The target is an addiction module component from Oxalobacteraceae.

Target sequence: MNSRLQKQATALAALSIEDRSRLERLAALVDMAPEDLWPEVWQYGFDDVEDSIQAELDGIEDIKAGRTIPHEQVMEQALQILEAHVENRRKAG

Starting binder: PETMEELLESEEGEELAEEVADYFSEEDVERFADPIDELDDLDPEEIAKATRRFLRIRKRAERLGLSRVYGPNETPEDLLGAIILLERALRR

The predicted pose of the binder on its target:
């Protein structure tokens, strides 16, 4: 039996009315069942998950409006971040 | 999980890697492999978190028919976490 999963489920069942309503509202914003969102909220907290959801909704709105970046450009940005990290470690060492 | 190996061996890690694979070509992964190999400080919880955030946005974009484009405010750090997870899973 996975005690982490059991603790997670117990905490979900024990939510106050206010916290349950907050979970349901957040899940509705991203078209999810509350039970599917709860593991992330349990691990990271309501505030972090709410900020992440707002960023998701803003990003989707940008995409719908045609404000987009192609896959290759995002890949290049990510690679630059990684290579800078590796370079900084080399300079520090 | 305490290590990347524990994450990648878990049911969660296997599911994440399978889902992420839909979003990257073999060429994409090969571009990242050497710099990823130089990393020795990966935090499996941070990598899993970044990967879950990446997938959440990508799955929503796919449902809307917009899967190959990104918003300007999507963080490349989440994509980096996802491709690190995939590269390490493929290396196993």
């Amino acid at each position: 039996m996975n005690s982490r999963l059991q603790k997670q489920a117990t905490a979900l069942a024990a939510l106050s009315i206010e916290d349950r309503s907050r979970l349901e509202r957040l899940a509705a914003l991203v078209d999810m069942a509350p039970e599917d969102l709860w593991p992330e909220v349990w691990q990271y907290g309501f505030d972090d998950v709410e900020d992440s959801i707002q960023a998701e909704l803003d990003g989707i709105e940008d995409i719908k409006a045609g404000r987009t970046i192609p896959h290759e450009q995002v890949m290049e940005q990510a690679l630059q971040i990684l290579e800078a990290h590796v370079e900084n470690r080399r300079k520090a060492g | 999980p305490e290590t990347m190996e524990e994450l990648l061996e878990s049911e969660e890690g296997e599911e994440l890697a399978e889902e992420v694979a839909d979003y990257f070509s073999e060429e994409d992964v090969e571009r990242f492999a050497d710099p990823i190999d130089e990393l020795d400080d990966l935090d499996p919880e941070e990598i899993a978190k970044a990967t879950r955030r990446f997938l959440r946005i990508r799955k929503r974009a796919e449902r809307l028919g917009l899967s190959r484009v990104y918003g300007p405010n999507e963080t490349p750090e989440d994509l980096l976490g996802a491709i690190i997870l995939l590269e390490r899973a493929l290396r196993r």

All structures and binding outcomes here are computed predictions, and none comes from an assay.

## Trial 1: positions 38 and 52

Giving the binder aspartate in place of Glu38 and glutamate in place of Arg52 is predicted to diminish binding, so the start remains the incumbent. Asp38 keeps the salt bridge to target Arg90 but loses a backbone hydrogen bond to Arg89. Glu52 still lies against target Tyr44, although its negative charge probably suits this acidic part of the target poorly.

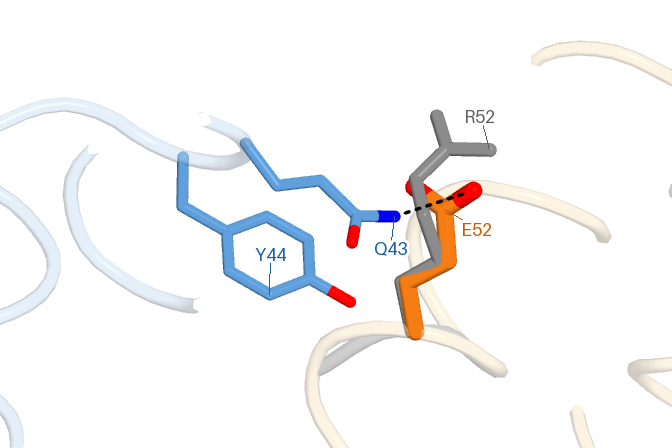
Glutamate (orange) in place of Arg52 (gray) near target Gln43 and Tyr44 (blue), with the old binder overlaid on the new pose. Only one of the repeated predictions is pictured each time, with dashes for its possible hydrogen bonds; the text counts only contacts that most of the models share.

## Trial 2: positions 24, 49 and 53

With threonine in place of Phe24, tryptophan in place of Lys49 and histidine in place of Arg53, predicted affinity is much lower. The original residues meet target Met75, Asp48 and Ser52, respectively. The variant cannot be placed reliably on the target, so lost hydrophobic surface and positive charge are only plausible causes.

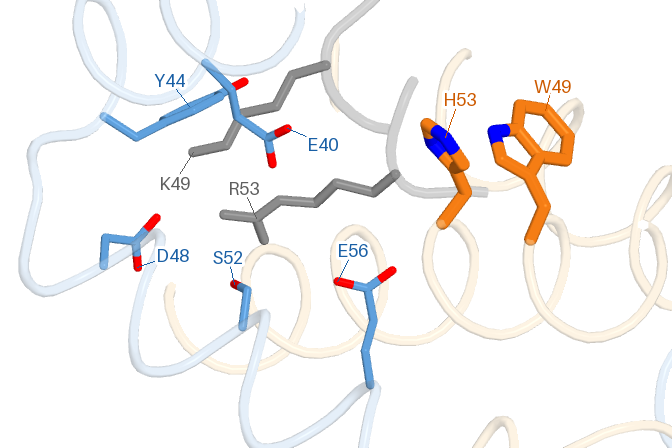
Histidine in place of Arg53 and tryptophan in place of Lys49, with target Asp48 and Ser52.

## Trial 3: positions 40 and 53

Tryptophan in place of Asp40 and lysine in place of Arg53 leave predicted affinity about the same. Position 40 gives up its salt bridge to target Arg89, while Lys53 forms one to target Asp51. The loss and gain may offset each other.

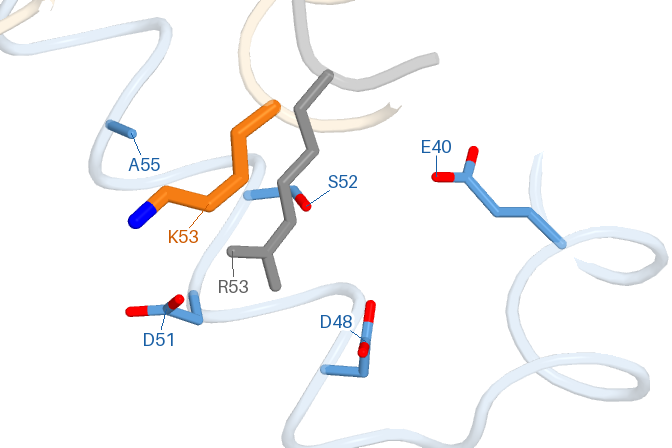
Lysine in place of Arg53, near target Asp51 and Ser52.

## Trial 4: position 38

Aspartate in place of Glu38, now alone, makes little difference to predicted binding. The shorter acid still reaches target Val86 and Arg90, and the hydrogen bond to Arg89 seems dispensable. This points to the charge reversal at binder position 52 as the likely problem in trial 1.

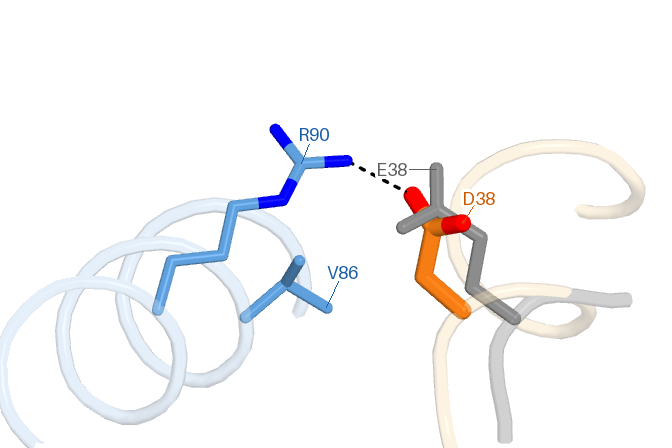
Aspartate in place of Glu38, beside target Val86 and Arg90.

## Trial 5: position 45

Aspartate in place of Glu45 leaves predicted affinity essentially unchanged. Neither residue, in the binder's fourth helix, makes a lasting contact with the target.

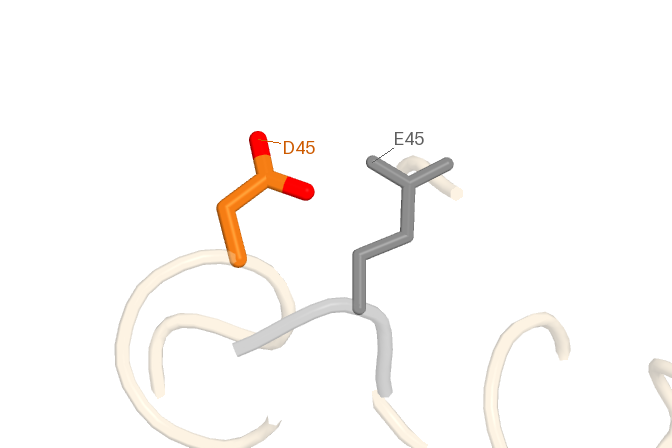
Aspartate in place of Glu45, with no target residue near enough to draw.

## Trial 6: positions 53, 71 and 74

Leucine in place of Arg53, tyrosine in place of Gly71 and asparagine in place of Glu74 are together predicted to boost binding. This variant becomes the incumbent.

Gly71, in the binder's short strand, only grazes the target. Tyr71 pairs its backbone with target Ile69, hydrogen-bonds to His71 and rests against His71 and Val74. Binder Tyr70 fills that role in the start, so the strand appears to slide by one residue.

Where Glu74 merely brushes target Ile63, Asn74 hydrogen-bonds to the backbone of target Ala55 and, through its own backbone, to Asp62. Binder Leu53 touches target Ala55 as well as Ser52. No single substitution can take the credit.

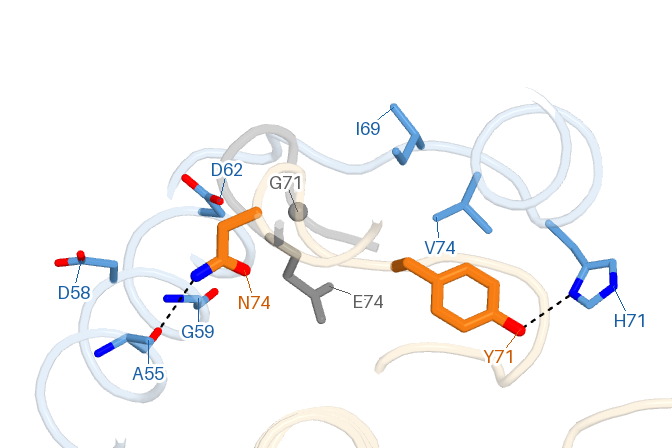
Tyrosine in place of Gly71 and asparagine in place of Glu74, near target Ala55, Asp62, Ile69 and His71, with the old binder overlaid on the new pose.

## Trial 7: positions 64 and 77

With glycine in place of Leu64 and aspartate in place of Glu77, predicted affinity holds steady. Contact with target Ile60 disappears and contact with Ile81 fades. New salt bridges from binder Lys49 and Arg52 to target Asp51 and Asp48 may compensate.

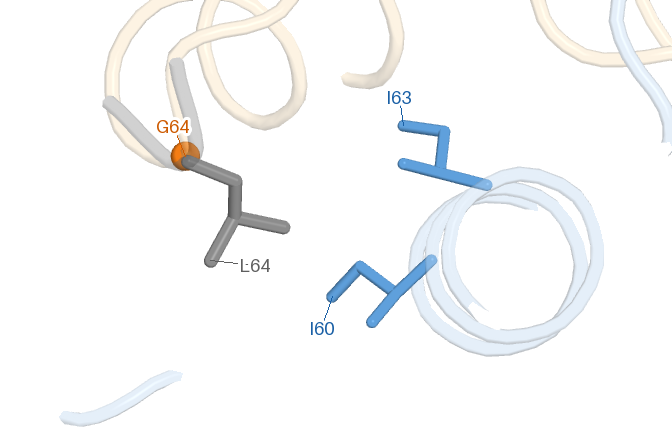
Glycine in place of Leu64, near target Ile60 and Ile63.

## Trial 8: positions 32, 53 and 71

Leucine in place of Phe32, arginine in place of Leu53 and alanine in place of Tyr71 have little net effect on predicted binding. Leu32 keeps most of the phenylalanine's hydrophobic contacts, and Arg53 hardly reaches the target. Ala71 leaves the tyrosine's site for target Gly59 and Ile63, which suggests that the strand copes by slipping back to its earlier alignment.

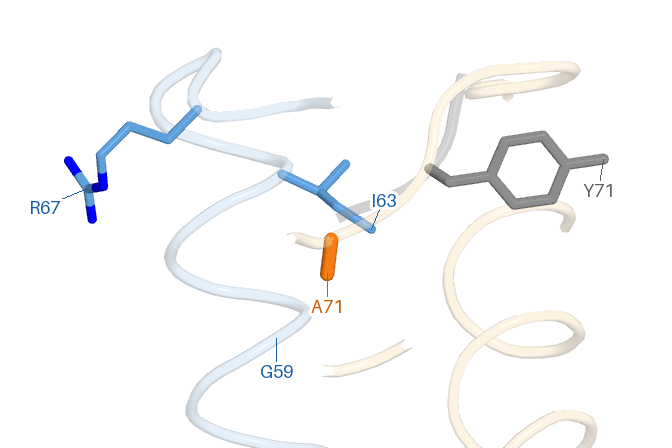
Alanine in place of Tyr71, near target Gly59 and Ile63, with the old binder overlaid on the new pose.

## Trial 9: position 71

Phenylalanine in place of Tyr71 gives about the same predicted affinity as the incumbent. It too trades target Ile69, His71 and Val74 for Gly59 and Ile63. In this background the strand seems to have two comparable ways to sit.

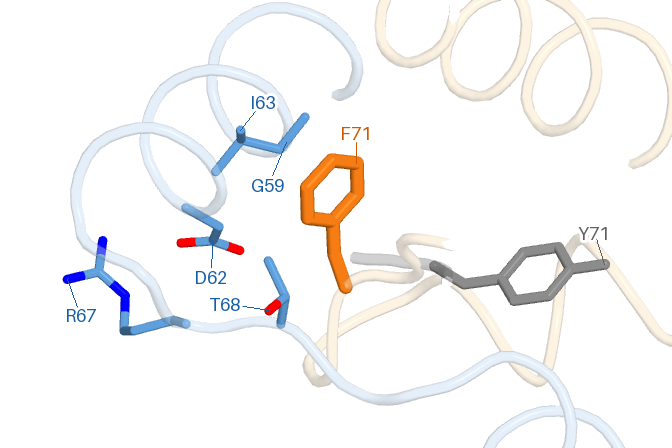
Phenylalanine in place of Tyr71, near target Gly59 and Ile63, with the old binder overlaid on the new pose.

## Trial 10: positions 69 and 73

With aspartate in place of Val69 and alanine in place of Asn73, predicted affinity is higher, and both are carried forward. The backbone hydrogen bonds persist, from position 69 to target His71 and from position 73 to target Asp62 and Arg67. Ala73 adds contact with target Ile69, and binder Lys49 gains a salt bridge to target Asp51. The strand may fit more snugly, but these modest changes do not fully explain the gain.

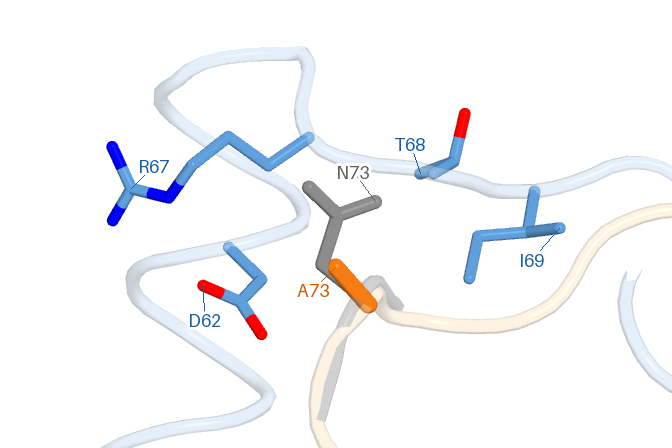
Alanine in place of Asn73, beside target Asp62, Arg67 and Ile69.

## Trial 11: positions 32, 76 and 79

Tryptophan in place of Phe32, arginine in place of Pro76 and glutamate in place of Leu79 are predicted to diminish binding. Trp32 loses target Ala78, Arg76 extends to target Ile69 and Ile81, and Glu79 stays on target Val74. Placing two charges against this largely nonpolar surface may cost more than the extra contact returns.

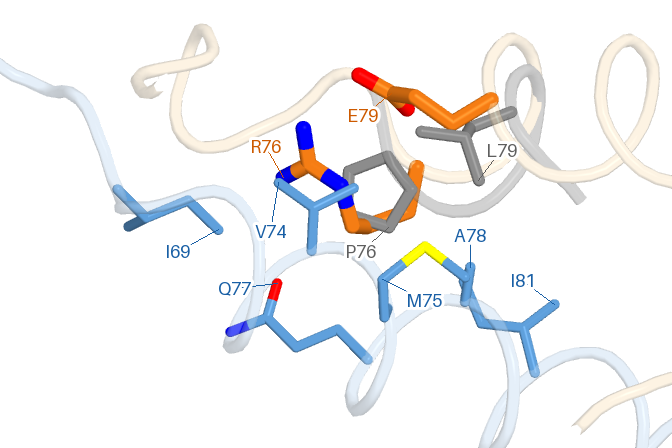
Arginine in place of Pro76 and glutamate in place of Leu79, near target Ile69, Val74 and Ile81.

## Trial 12: positions 71 and 79

With leucine in place of Tyr71 and isoleucine in place of Leu79, predicted affinity is far lower. Unlike the replacements in trials 8 and 9, Leu71 stays paired with target Ile69, yet it does not engage target His71. Occupying the site without the tyrosine's ring and hydroxyl may be the trouble. Ile79 still touches target Val74, though its beta-branched side chain could strain the binder's helix.

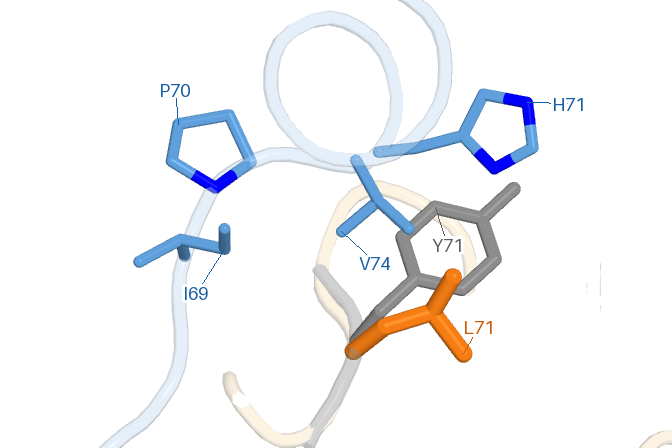
Leucine in place of Tyr71, with target Ile69, His71 and Val74.

## Trial 13: position 53

Arginine in place of Leu53 is predicted to boost binding, so the starting residue returns to the incumbent. It keeps contact with target Ser52 and adds a salt bridge to Asp51, while binder Lys49 loses its bridges. The new charge pair probably explains the gain, and it is absent in trial 8, where arginine comes with other substitutions.

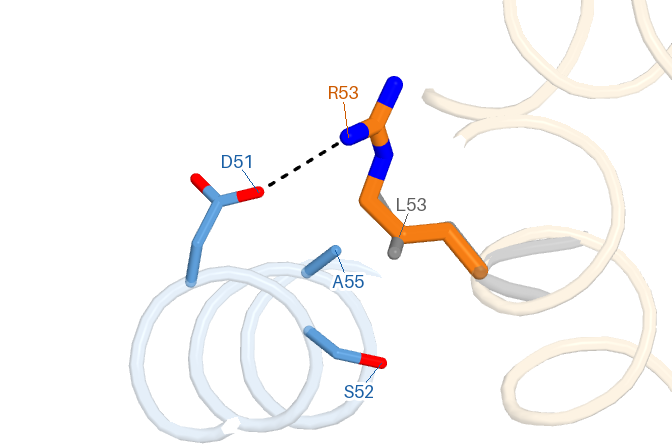
Arginine in place of Leu53, beside target Asp51, Ser52 and Ala55.

## Trial 14: positions 69 and 74

Serine in place of Asp69 and isoleucine in place of Asn74 scarcely move predicted affinity. Their backbone hydrogen bonds to target His71 and Asp62 survive, which may explain the tolerance. Ile74 exchanges the hydrogen bond to target Ala55 for contact with Gly59.

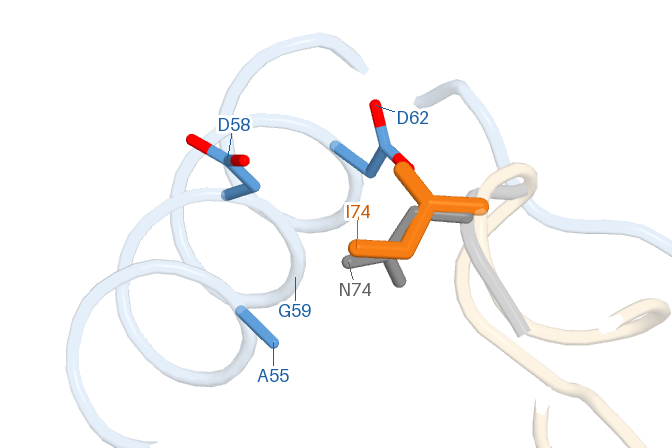
Isoleucine in place of Asn74, near target Ala55, Asp58, Gly59 and Asp62.

## Trial 15: positions 67, 71 and 73

Threonine in place of Ser67, alanine in place of Tyr71 and arginine in place of Ala73 are predicted to diminish binding sharply. Ala71 keeps the backbone pairing but loses target His71 and Val74. Arg73 brings a positive charge close to target Arg67 and lacks the alanine's backbone hydrogen bonds. Either could be responsible, whereas binder position 67 has no stable contact before or after.

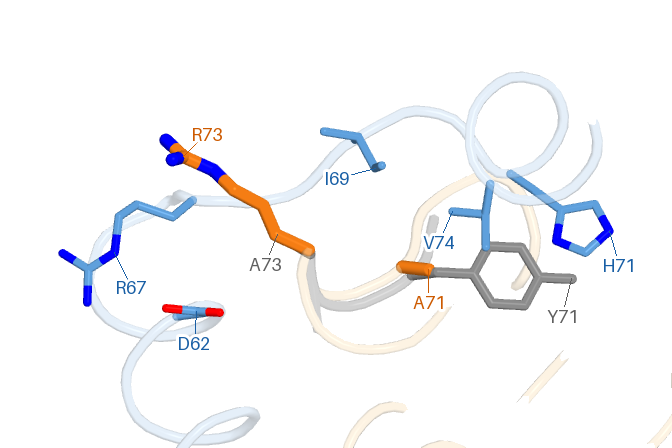
Arginine in place of Ala73 and alanine in place of Tyr71, with target Asp62, Arg67 and His71.

## Trial 16: positions 32, 49 and 70

With leucine in place of Phe32, arginine in place of Lys49 and methionine in place of Tyr70, predicted binding is level with the incumbent. Leu32 retains target Leu79 and Leu82 but loses Met75 and Ala78. Arg49 stays against target Asp48, and Met70 spreads from target Pro70 onto Thr68 and Ile69. Each keeps its broad chemical character, which probably limits the effect.

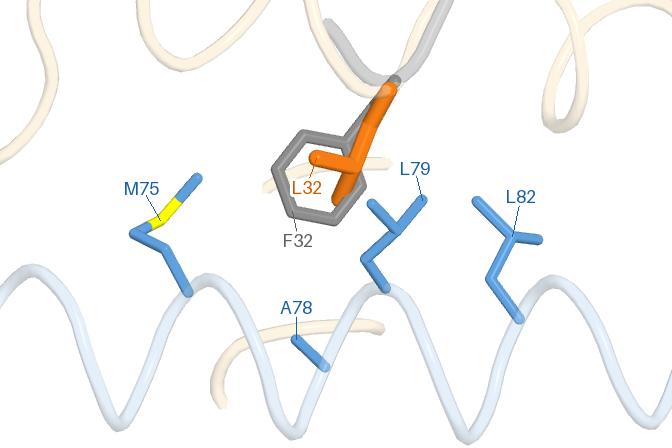
Leucine in place of Phe32, near target Met75, Ala78, Leu79 and Leu82.

## Trial 17: positions 56 and 80

Asparagine in place of both Arg56 and Leu80 makes predicted affinity much lower. Arg56 forms salt bridges with target Glu40 and Glu56, whereas Asn56 only hydrogen-bonds to target Ser52. Asn80 shifts to target Ala78, abandoning the leucine's contacts with Ile81 and Leu82. Both losses look costly, but this trial cannot separate them.

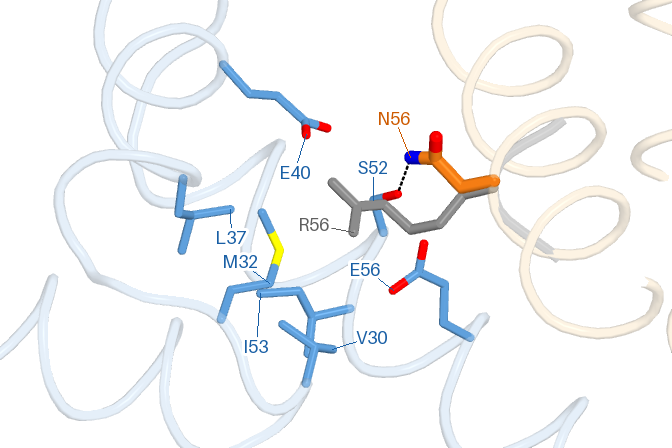
Asparagine in place of Arg56, near target Glu40, Ser52 and Glu56.

## The resulting design

The best design overall comes from trial 13, with predicted affinity far higher than the start. It carries aspartate in place of Val69, tyrosine in place of Gly71, alanine in place of Asn73 and asparagine in place of Glu74.

Final binder: PETMEELLESEEGEELAEEVADYFSEEDVERFADPIDELDDLDPEEIAKATRRFLRIRKRAERLGLSRDYYPANTPEDLLGAIILLERALRR

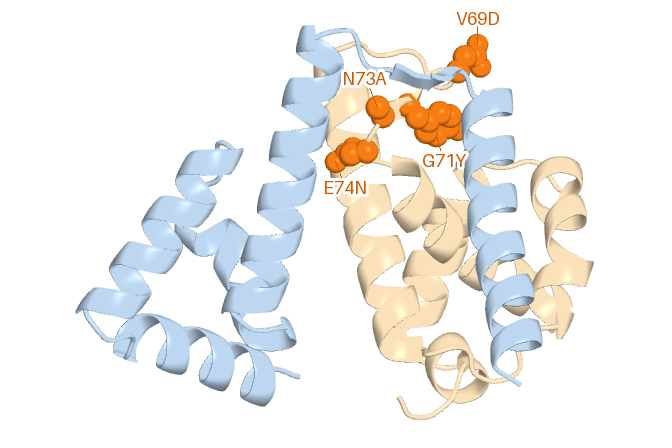
The final complex, with the target pale blue, the binder pale orange and side chains that differ from the start as orange spheres.

The predictions favor positive side chains on the binder's fourth helix, where Arg52, Arg53 and Arg56 face target Asp48, Asp51, Glu40 and Glu56. They also favor hydrophobic residues at binder positions 24, 32, 79 and 80, against the target helix bearing Val74, Met75, Ile81 and Leu82. Much of this evidence comes from combined substitutions.

Between these regions, the favored binder pairs its backbone with target Arg67, Ile69 and His71, using tyrosine at position 71 and a small, neutral residue at 73. Binder positions 69, 70 and 74 appear more forgiving.

The predictions argue against an acid at binder position 52, charges at 76 and 79, a positive residue beside target Arg67, and short polar residues at 56 and 80. They also disfavor an aliphatic residue at 71 when that position pairs with target Ile69.